Biochemist: The target is a HIRAN domain-containing protein from Methanobrevibacter, possibly just one domain of it: MVDFSEMFITVNGTSFFHGVKPFQIGSILKLVKDPENLHDGEAIKVLMRYAGQVGFVANSPKTVAKGAMSAGRIYDKIMNPDYAKVRFIFKDSIIAQVLSHDELEQEKSDENSDVNKI

The starting design is a 91-residue minibinder: SESLEELERRLEEEQANLKIDIKLDPKRKKHIKSFLKGVGEAGEAGEDPEKVRKVAGVVEGALEMIKQQHPDNKVELKEVTAELKATRKLL

Structure prediction before any mutation:
């Protein structure tokens, strides 16, 4: 039985870090709320194993992918930290799906999962 | 003549541009098909139709972006597109 989440995010700001190079389909992303961000009180940082920060969750209607949730819409619906999985990669953006509770527990039970290593 | 450092930077830019390969590879295609199968199974198992519809909408948007990246992608995604349409009709 496949458990799935309806919560998708867009990762942008990648050019300020490593570009889209670190992202692969299925990669685990760590989402960390950044309430002290001087430019956006709803900012959510996106981190990956080995790469550190790789971007932010997009928070503008002009950068959020069709059907995805902006950082502001998802801020109070996720944990700190929370985790997502890369589903689609484009030239300058990534679409990722926030892990459901069951998916996260399954990932945590696998000691080799990046959830346990970010 | 170009310094070694300038040449290395230019090569890195060319590799970055080549890495932005707009053709759909078999691994991405397999992932999309597997993901859609899971969405369909959730719908058949009685998952909230609005939730399933939202997820299918995100997939549709992503497929349109992939199809625009290369002419071959439209052909390669023909089956996936049909599966998406069938999945949406169950809702």
């Amino acid at each position: 039985m496949v458990d799935f989440s309806e919560m998708f995010i867009t990762v942008n700001g990648t050019s300020f870090f490593h570009g889209v190079k670190p992202f692969q389909i299925g990669s685990i992303l760590k989402l960390v709320k950044d309430p002290e961000n001087l430019h956006d009180g709803e900012a959510i940082k996106v981190l990956m194993r080995y790469a550190g920060q790789v971007g932010f969750v997009a928070n503008s209607p002009k950068t959020v992918a069709k059907g995805a949730m902006s950082a502001g819409r998802i801020y109070d619906k996720i944990m700190n930290p929370d985790y997502a999985k890369v589903r689609f990669i484009f030239k300058d953006s990534i679409i990722a799906q926030v892990l459901s509770h069951d998916e996260l527990e399954q990932e945590k039970s696998d000691e080799n999962s990046d959830v346990n290593k970010i | 003549s170009e310094s070694l450092e300038e040449l290395e930077r230019r090569l890195e830019e060319e590799q970055a541009n080549l890495k932005i390969d707009i053709k759909l590879d078999p691994k991405r295609k397999k992932h999309i098909k597997s993901f859609l199968k899971g969405v369909g199974e959730a719908g058949e198992a009685g998952e909230d139709p609005e939730k399933v519809r939202k997820v299918a909408g995100v997939v549709e948007g992503a497929l349109e972006m992939i199809k625009q990246q290369h002419p071959d992608n439209k052909v390669e995604l023909k089956e996936v597109t049909a599966e998406l349409k069938a999945t949406r009709k169950l809702l």

How does it sit?

Structural biologist: Two helices cover a largely hydrophobic surface. From the first, I32 meets target F88, and F35 meets target F8, R87 and Q97. Along the second, K51, V55, V58, V59, A62 and M65 follow the target's F4, F8, F88 and F90. These structures, like every effect on binding we discuss, come from computation rather than experiment.

Biochemist: After F35R, does the binder hold the target more or less avidly?

Structural biologist: Much less avidly, the prediction says, and no reliable pose emerges. The ring lay against target F8, R87 and Q97. Arginine probably sacrifices aromatic packing while bringing a positive charge near target R87.

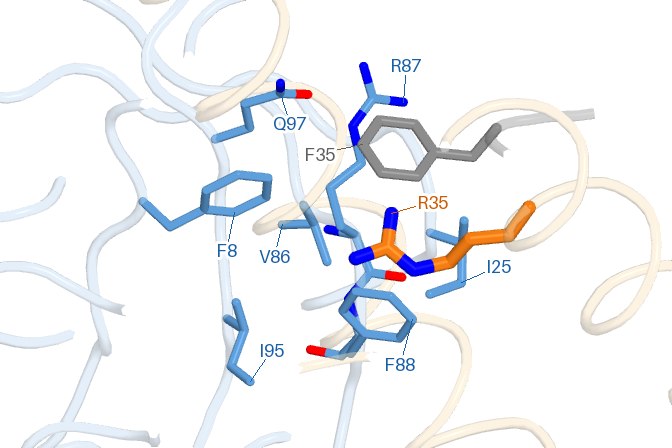
F35R on the earlier pose near target F8, R87 and Q97, with the old side chain gray, the new orange and target residues blue. These views use one predicted model apiece and draw its polar contacts as dashes; the text follows the consensus of the predictions, so the two can differ.

Biochemist: Briefly, G57D and binding?

Structural biologist: It is predicted to impair it, leaving the pose uncertain. Binder G57 had no consistent target contact, so lost contacts don't explain this. Perhaps a charged side chain fits poorly so near the binding face.

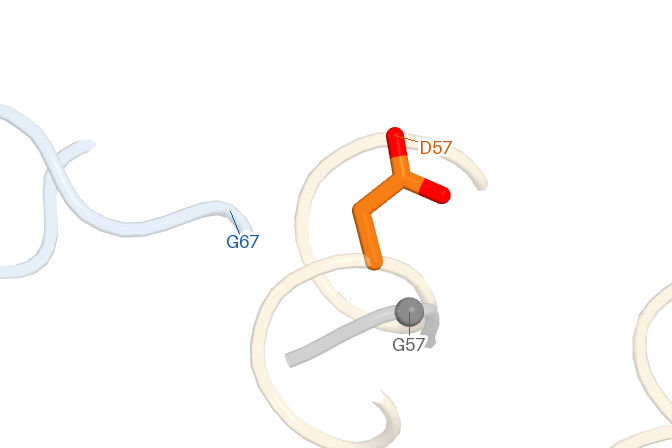
G57D with target G67.

Biochemist: How does a mutant with R28I, F35L, E41D and A62D fare against the working design, still our starting sequence?

Structural biologist: Far worse in the model, with no dependable pose. Binder R28 touched target I25, and E41 only grazed target V2. Losing the F35 ring or placing aspartate against target F88, where A62 sat, could be costly, but the swaps can't be separated.

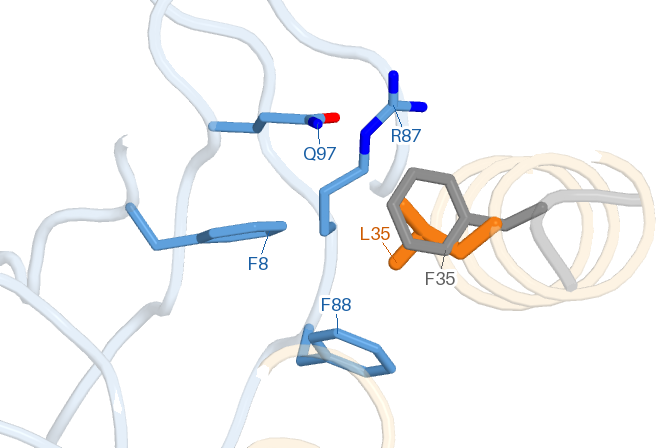
F35L on the earlier pose, with target F8, R87, F88 and Q97.

Biochemist: What would I32M, F35V, A62R and I66L do to target engagement?

Structural biologist: They are predicted to weaken it greatly; the model can't place this binder reliably. Binder I32 and A62 rested on target F88, which I66 brushed. Crowding that ring with arginine while shrinking F35 might spoil the fit.

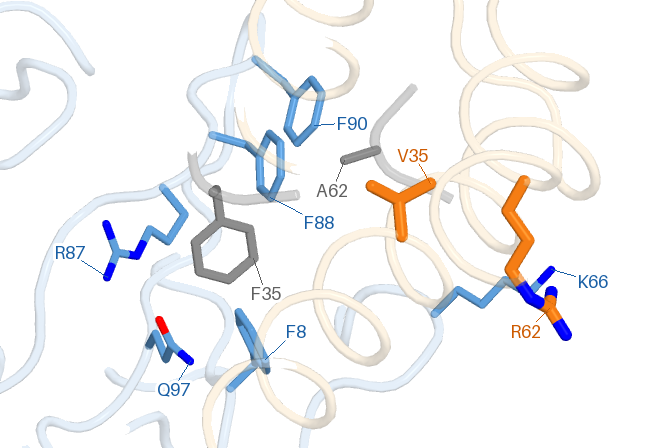
A62R and F35V on the earlier pose, near target F8, R87 and F88.

Biochemist: Is V55L worth synthesizing for tighter binding?

Structural biologist: No, it is predicted to bind far worse, without a credible pose. The valine nestled among target F4, E6 and F8. Leucine is also hydrophobic but longer and differently branched, so shape seems to matter here.

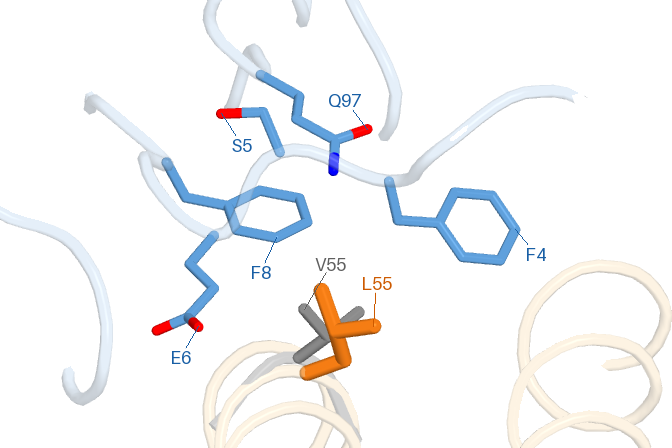
V55L among target F4, E6 and F8.

Biochemist: With K54R, V55A, V58F and Q68E, is binding more or less avid?

Structural biologist: Much less, by prediction, and the pose is unresolved. Binder K54 and Q68 had little or no contact. Alanine may leave a gap at 55, while phenylalanine may overfill the space V58 occupied against target F8 and G67.

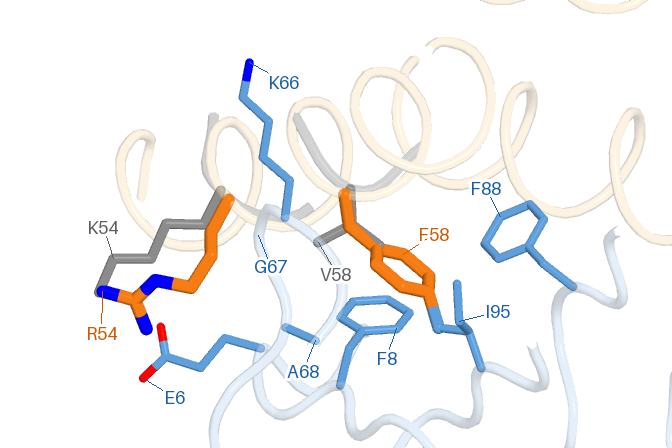
V58F and K54R near target E6, F8 and G67.

Biochemist: In short, N17Q and binding?

Structural biologist: Essentially no predicted effect. Neither amide holds a steady contact. The pose shifts, bringing binder F35 to target M1 and binder I66 to target F90, without evident benefit. We keep the starting sequence.

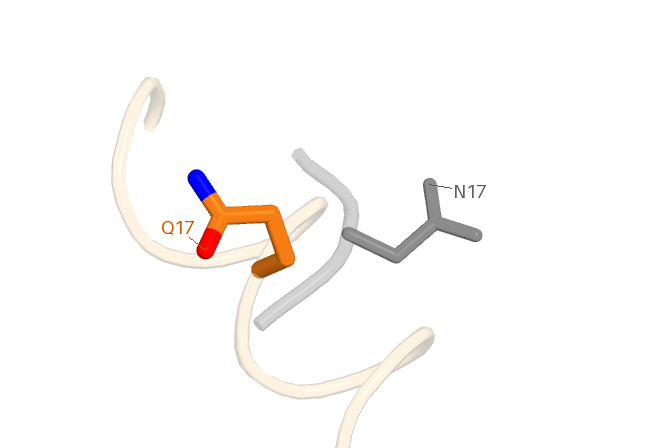
N17Q, with the old binder laid onto the new pose and no target residue close enough to draw.

Biochemist: How does F35Y with K51S, V58I and V59T compare?

Structural biologist: It fares far worse computationally, with no trustworthy pose. Serine probably can't reproduce the hydrogen bond from binder K51 to the target F4 backbone. The other swaps disturb packing at target F8 and F88, so blame remains unassigned.

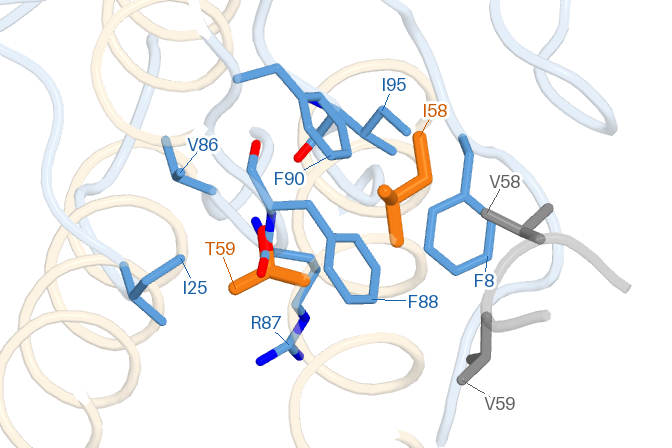
V58I and V59T on the earlier pose, near target F8 and F88.

Biochemist: Predict the consequence of I20E, R28H, V55I and V58I.

Structural biologist: Much weaker engagement is expected, with no settled placement. Binder I20 and R28 touched target K91 and I25, respectively. Both valines met target F8, where extra methyl groups might crowd the fit, though neither swap is isolated.

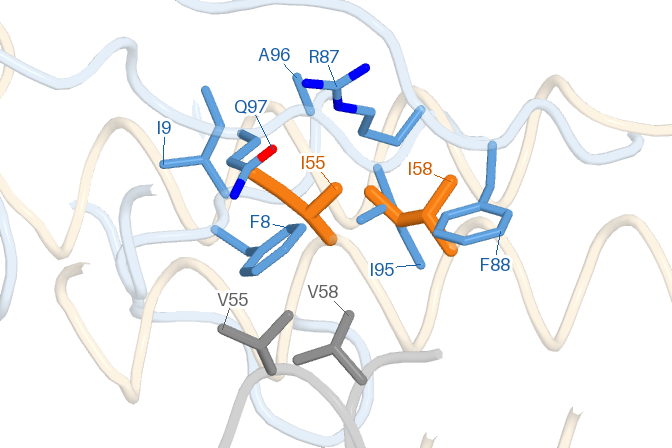
V58I and V55I on the earlier pose, around target F8.

Biochemist: Is V59T with E60K, A62I and R88K worth making?

Structural biologist: Yes, tighter binding is predicted, and all four enter the working design. In a shifted pose, binder I62 reaches target F8, F88 and I95, where alanine met only F88. Binder T59 merely skims target F8 and F88, and neither new lysine makes steady contact. Target F4 gains binder F35 and V39 but loses A42, E47 and the K51 hydrogen bond. No single swap can claim the gain.

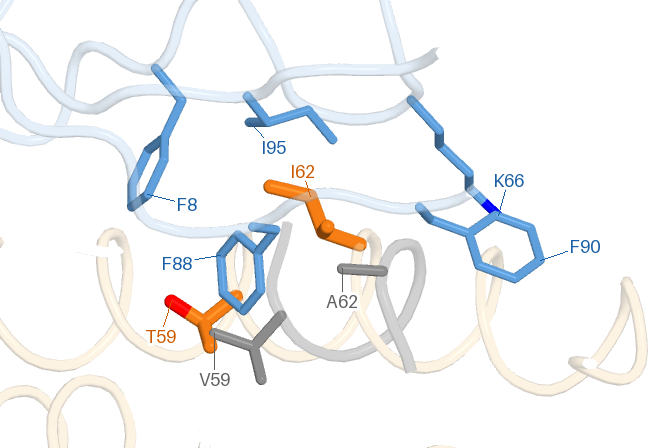
A62I and V59T near target F8, F88 and I95.

Biochemist: After I32T and I66P, more avid or less?

Structural biologist: Far less, the model suggests, and it finds no convincing pose. Both isoleucines lay against target F88, and I66 also against F90. Threonine offers those rings less hydrophobic surface, and proline could distort the second helix.

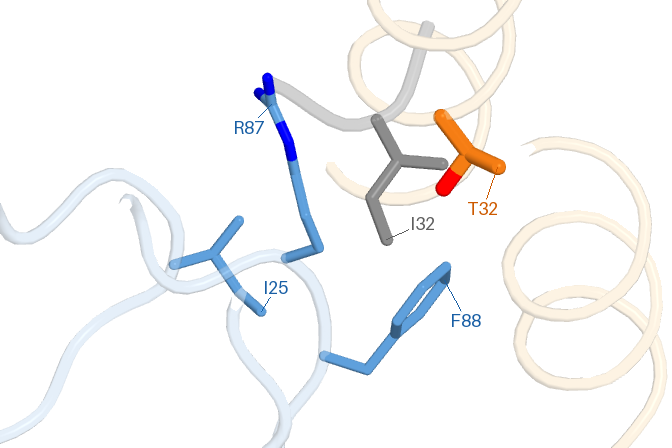
I32T on the earlier pose, with target I25, R87 and F88.

Biochemist: Briefly, P71K and binding?

Structural biologist: It is predicted to improve it, so K71 stays. Proline touched target F90, whereas lysine has no steady partner, suggesting an indirect benefit, perhaps a more regular helix. The pose moves: binder D21 meets target K91, R28 trades target I25 for F90, and H31 leaves target G26 and hydrogen-bonds to the R87 backbone. Binder F35 releases target F4.

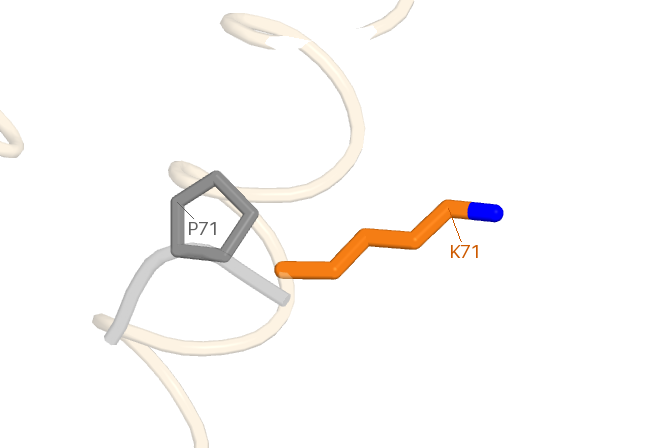
P71K, with the old binder laid onto the new pose and no target residue near enough to show.

Biochemist: How does R28H with V55I fare against that working design?

Structural biologist: Far worse in the prediction, with no firm pose. Histidine may fall short of target F90, which R28 reached, and isoleucine may not suit the valine's niche among target F4, E6 and F8. Either could be responsible.

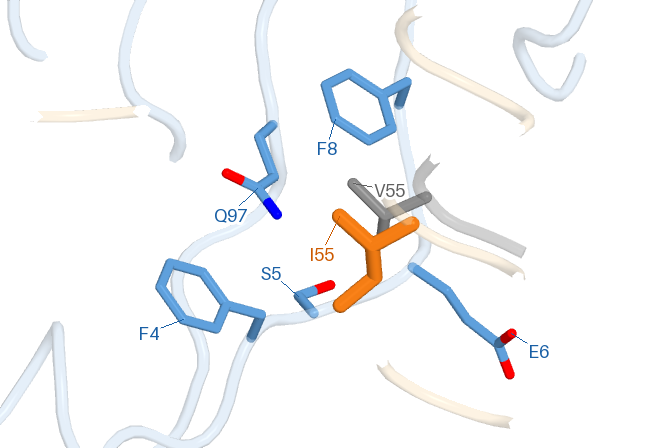
V55I beside target F4, E6 and F8.

Biochemist: What do you expect from K29H and I62A?

Structural biologist: Much stronger engagement is predicted, and both are carried forward. Binder position 29 has no steady contact before or after. The restored A62 touches only target F88, giving up F90 and I95, and binder F35 loses target F8. Meanwhile, binder R28 gains target I89 and I32 gains target F90. A smaller residue may let the helices settle better, though K29H could contribute indirectly.

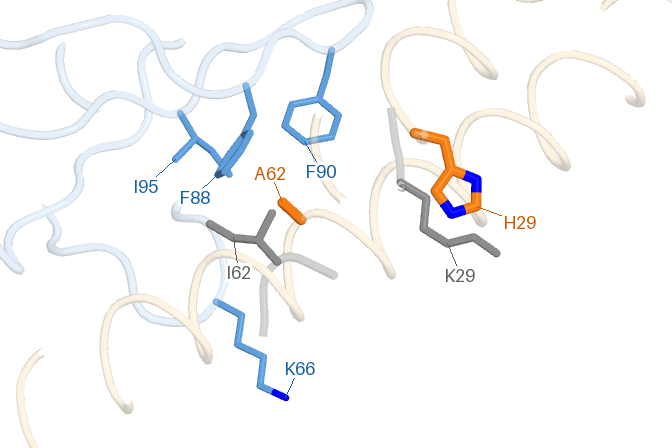
I62A and K29H, with target K66, F88, F90 and I95.

Biochemist: Is I32L worth synthesizing?

Structural biologist: No, its predicted binding is weaker. Isoleucine spanned target F88 and F90, while leucine keeps only F88. They are the same size, so the branch position seems to decide whether both rings are reached.

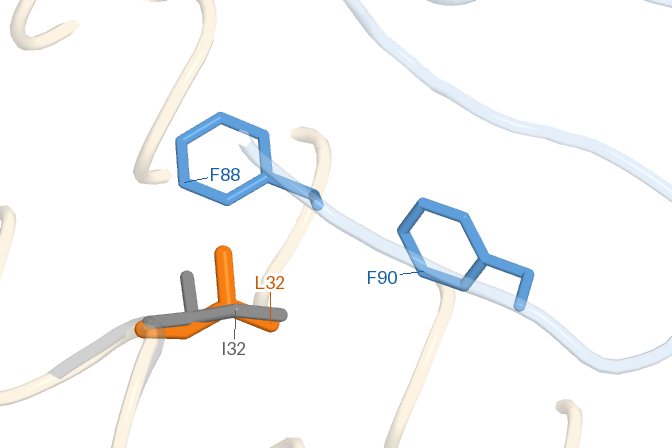
I32L beside target F88 and F90.

Biochemist: With R28Q, H31R, F35W and E76D, is binding more or less avid?

Structural biologist: Less avid, as modelled. Binder Q28 and R31 preserve hydrogen bonds to the target I89 and R87 backbones, but lose packing against I89 and F88, respectively. W35 keeps the same partners. The shorter D76 loses the salt bridge to target K91, which also parts from binder D21 and Q69. These losses may add up.

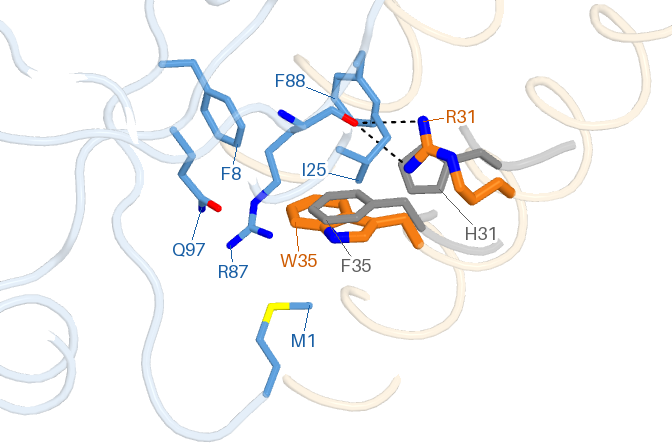
F35W and H31R near target I25, R87 and F88.

Biochemist: In brief, E47L plus K54R?

Structural biologist: No real change is predicted, so neither is kept. Binder L47 removes a negative charge near target D3, retains target F4 and adds M1. R54 preserves the salt bridge to target E6. The seemingly better chemistry brings no net gain.

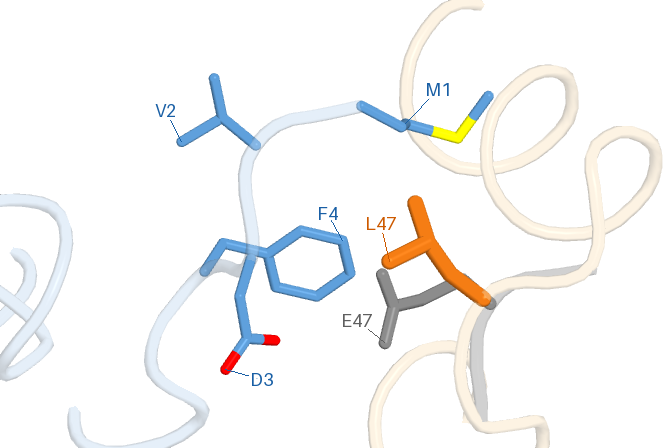
E47L with target M1, V2, D3 and F4.

Biochemist: How does D21N with F35I, V55F and N73V fare?

Structural biologist: Far worse, by computation. Binder N21 loses target K91, and V73 cannot hydrogen-bond to it as asparagine did. I35 keeps target F88 but loses R87, while F55 keeps target F4 and F8 but loses E6. The K54 salt bridge and I32's contact with target F90 also go, so the damage looks widespread.

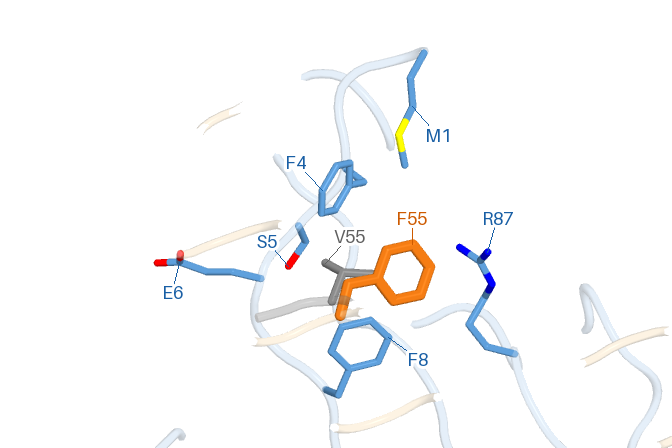
V55F among target F4, E6 and F8.

Biochemist: And the consequence of G61F with A62G?

Structural biologist: The model predicts weaker engagement. Binder F61 lies against target A65 and K66, where glycine only brushed K66. But G62 loses target F88 and just grazes F90, and binder D21 loses target K91. The new ring apparently doesn't compensate, and glycine may also loosen the helix.

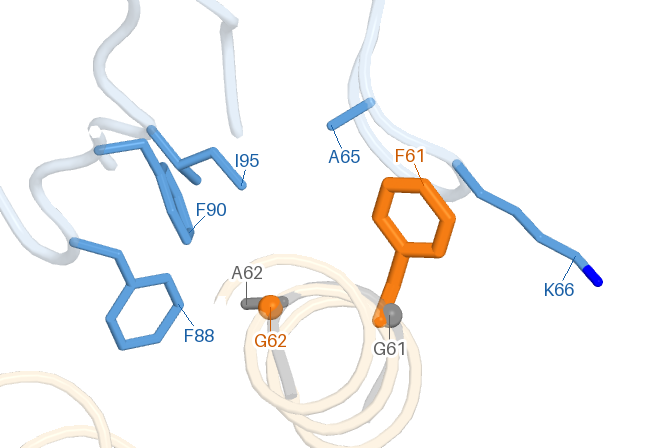
A62G and G61F near target A65, K66, F88 and F90.

Biochemist: Which design comes out best overall?

Structural biologist: The one carrying K29H, V59T, E60K, P71K and R88K, with position 62 back to alanine. It has a confidently modelled interface and is predicted to bind far better than the start: SESLEELERRLEEEQANLKIDIKLDPKRHKHIKSFLKGVGEAGEAGEDPEKVRKVAGVTKGALEMIKQQHKDNKVELKEVTAELKATKKLL

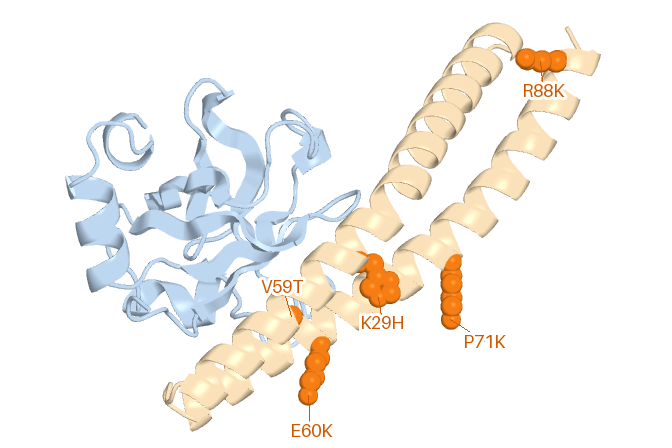
The final complex, with the target pale blue, the binder pale orange and side chains that differ from the start as orange spheres.

Biochemist: So what does this target want from a binder?

Structural biologist: The predictions favor closely fitted hydrophobic side chains over its exposed phenylalanines. Single swaps give the clearest evidence: keep binder V55 among target F4, E6 and F8, I32 across target F88 and F90, and F35 against target R87 and F88. Binder V58 covers target F8, T59 and a small A62 meet target F88, and M65 and I66 cover target F90, though support for these is less direct.

Around that core, the favored design has polar partners. Binder K51 and K54 form salt bridges with target D3 and E6. Binder R28 and H31 hydrogen-bond to the backbone of the target strand at I89 and R87. Binder Q69, N73 and E76 gather around target K91.

The predictions argue against arginine at binder 35, aspartate at 57, and even a conservative leucine at 32 or 55. They prefer lysine to proline at 71, and mutants with charge or glycine at 62 all lost, albeit alongside other swaps. Fit appears to matter more than added bulk or extra contacts.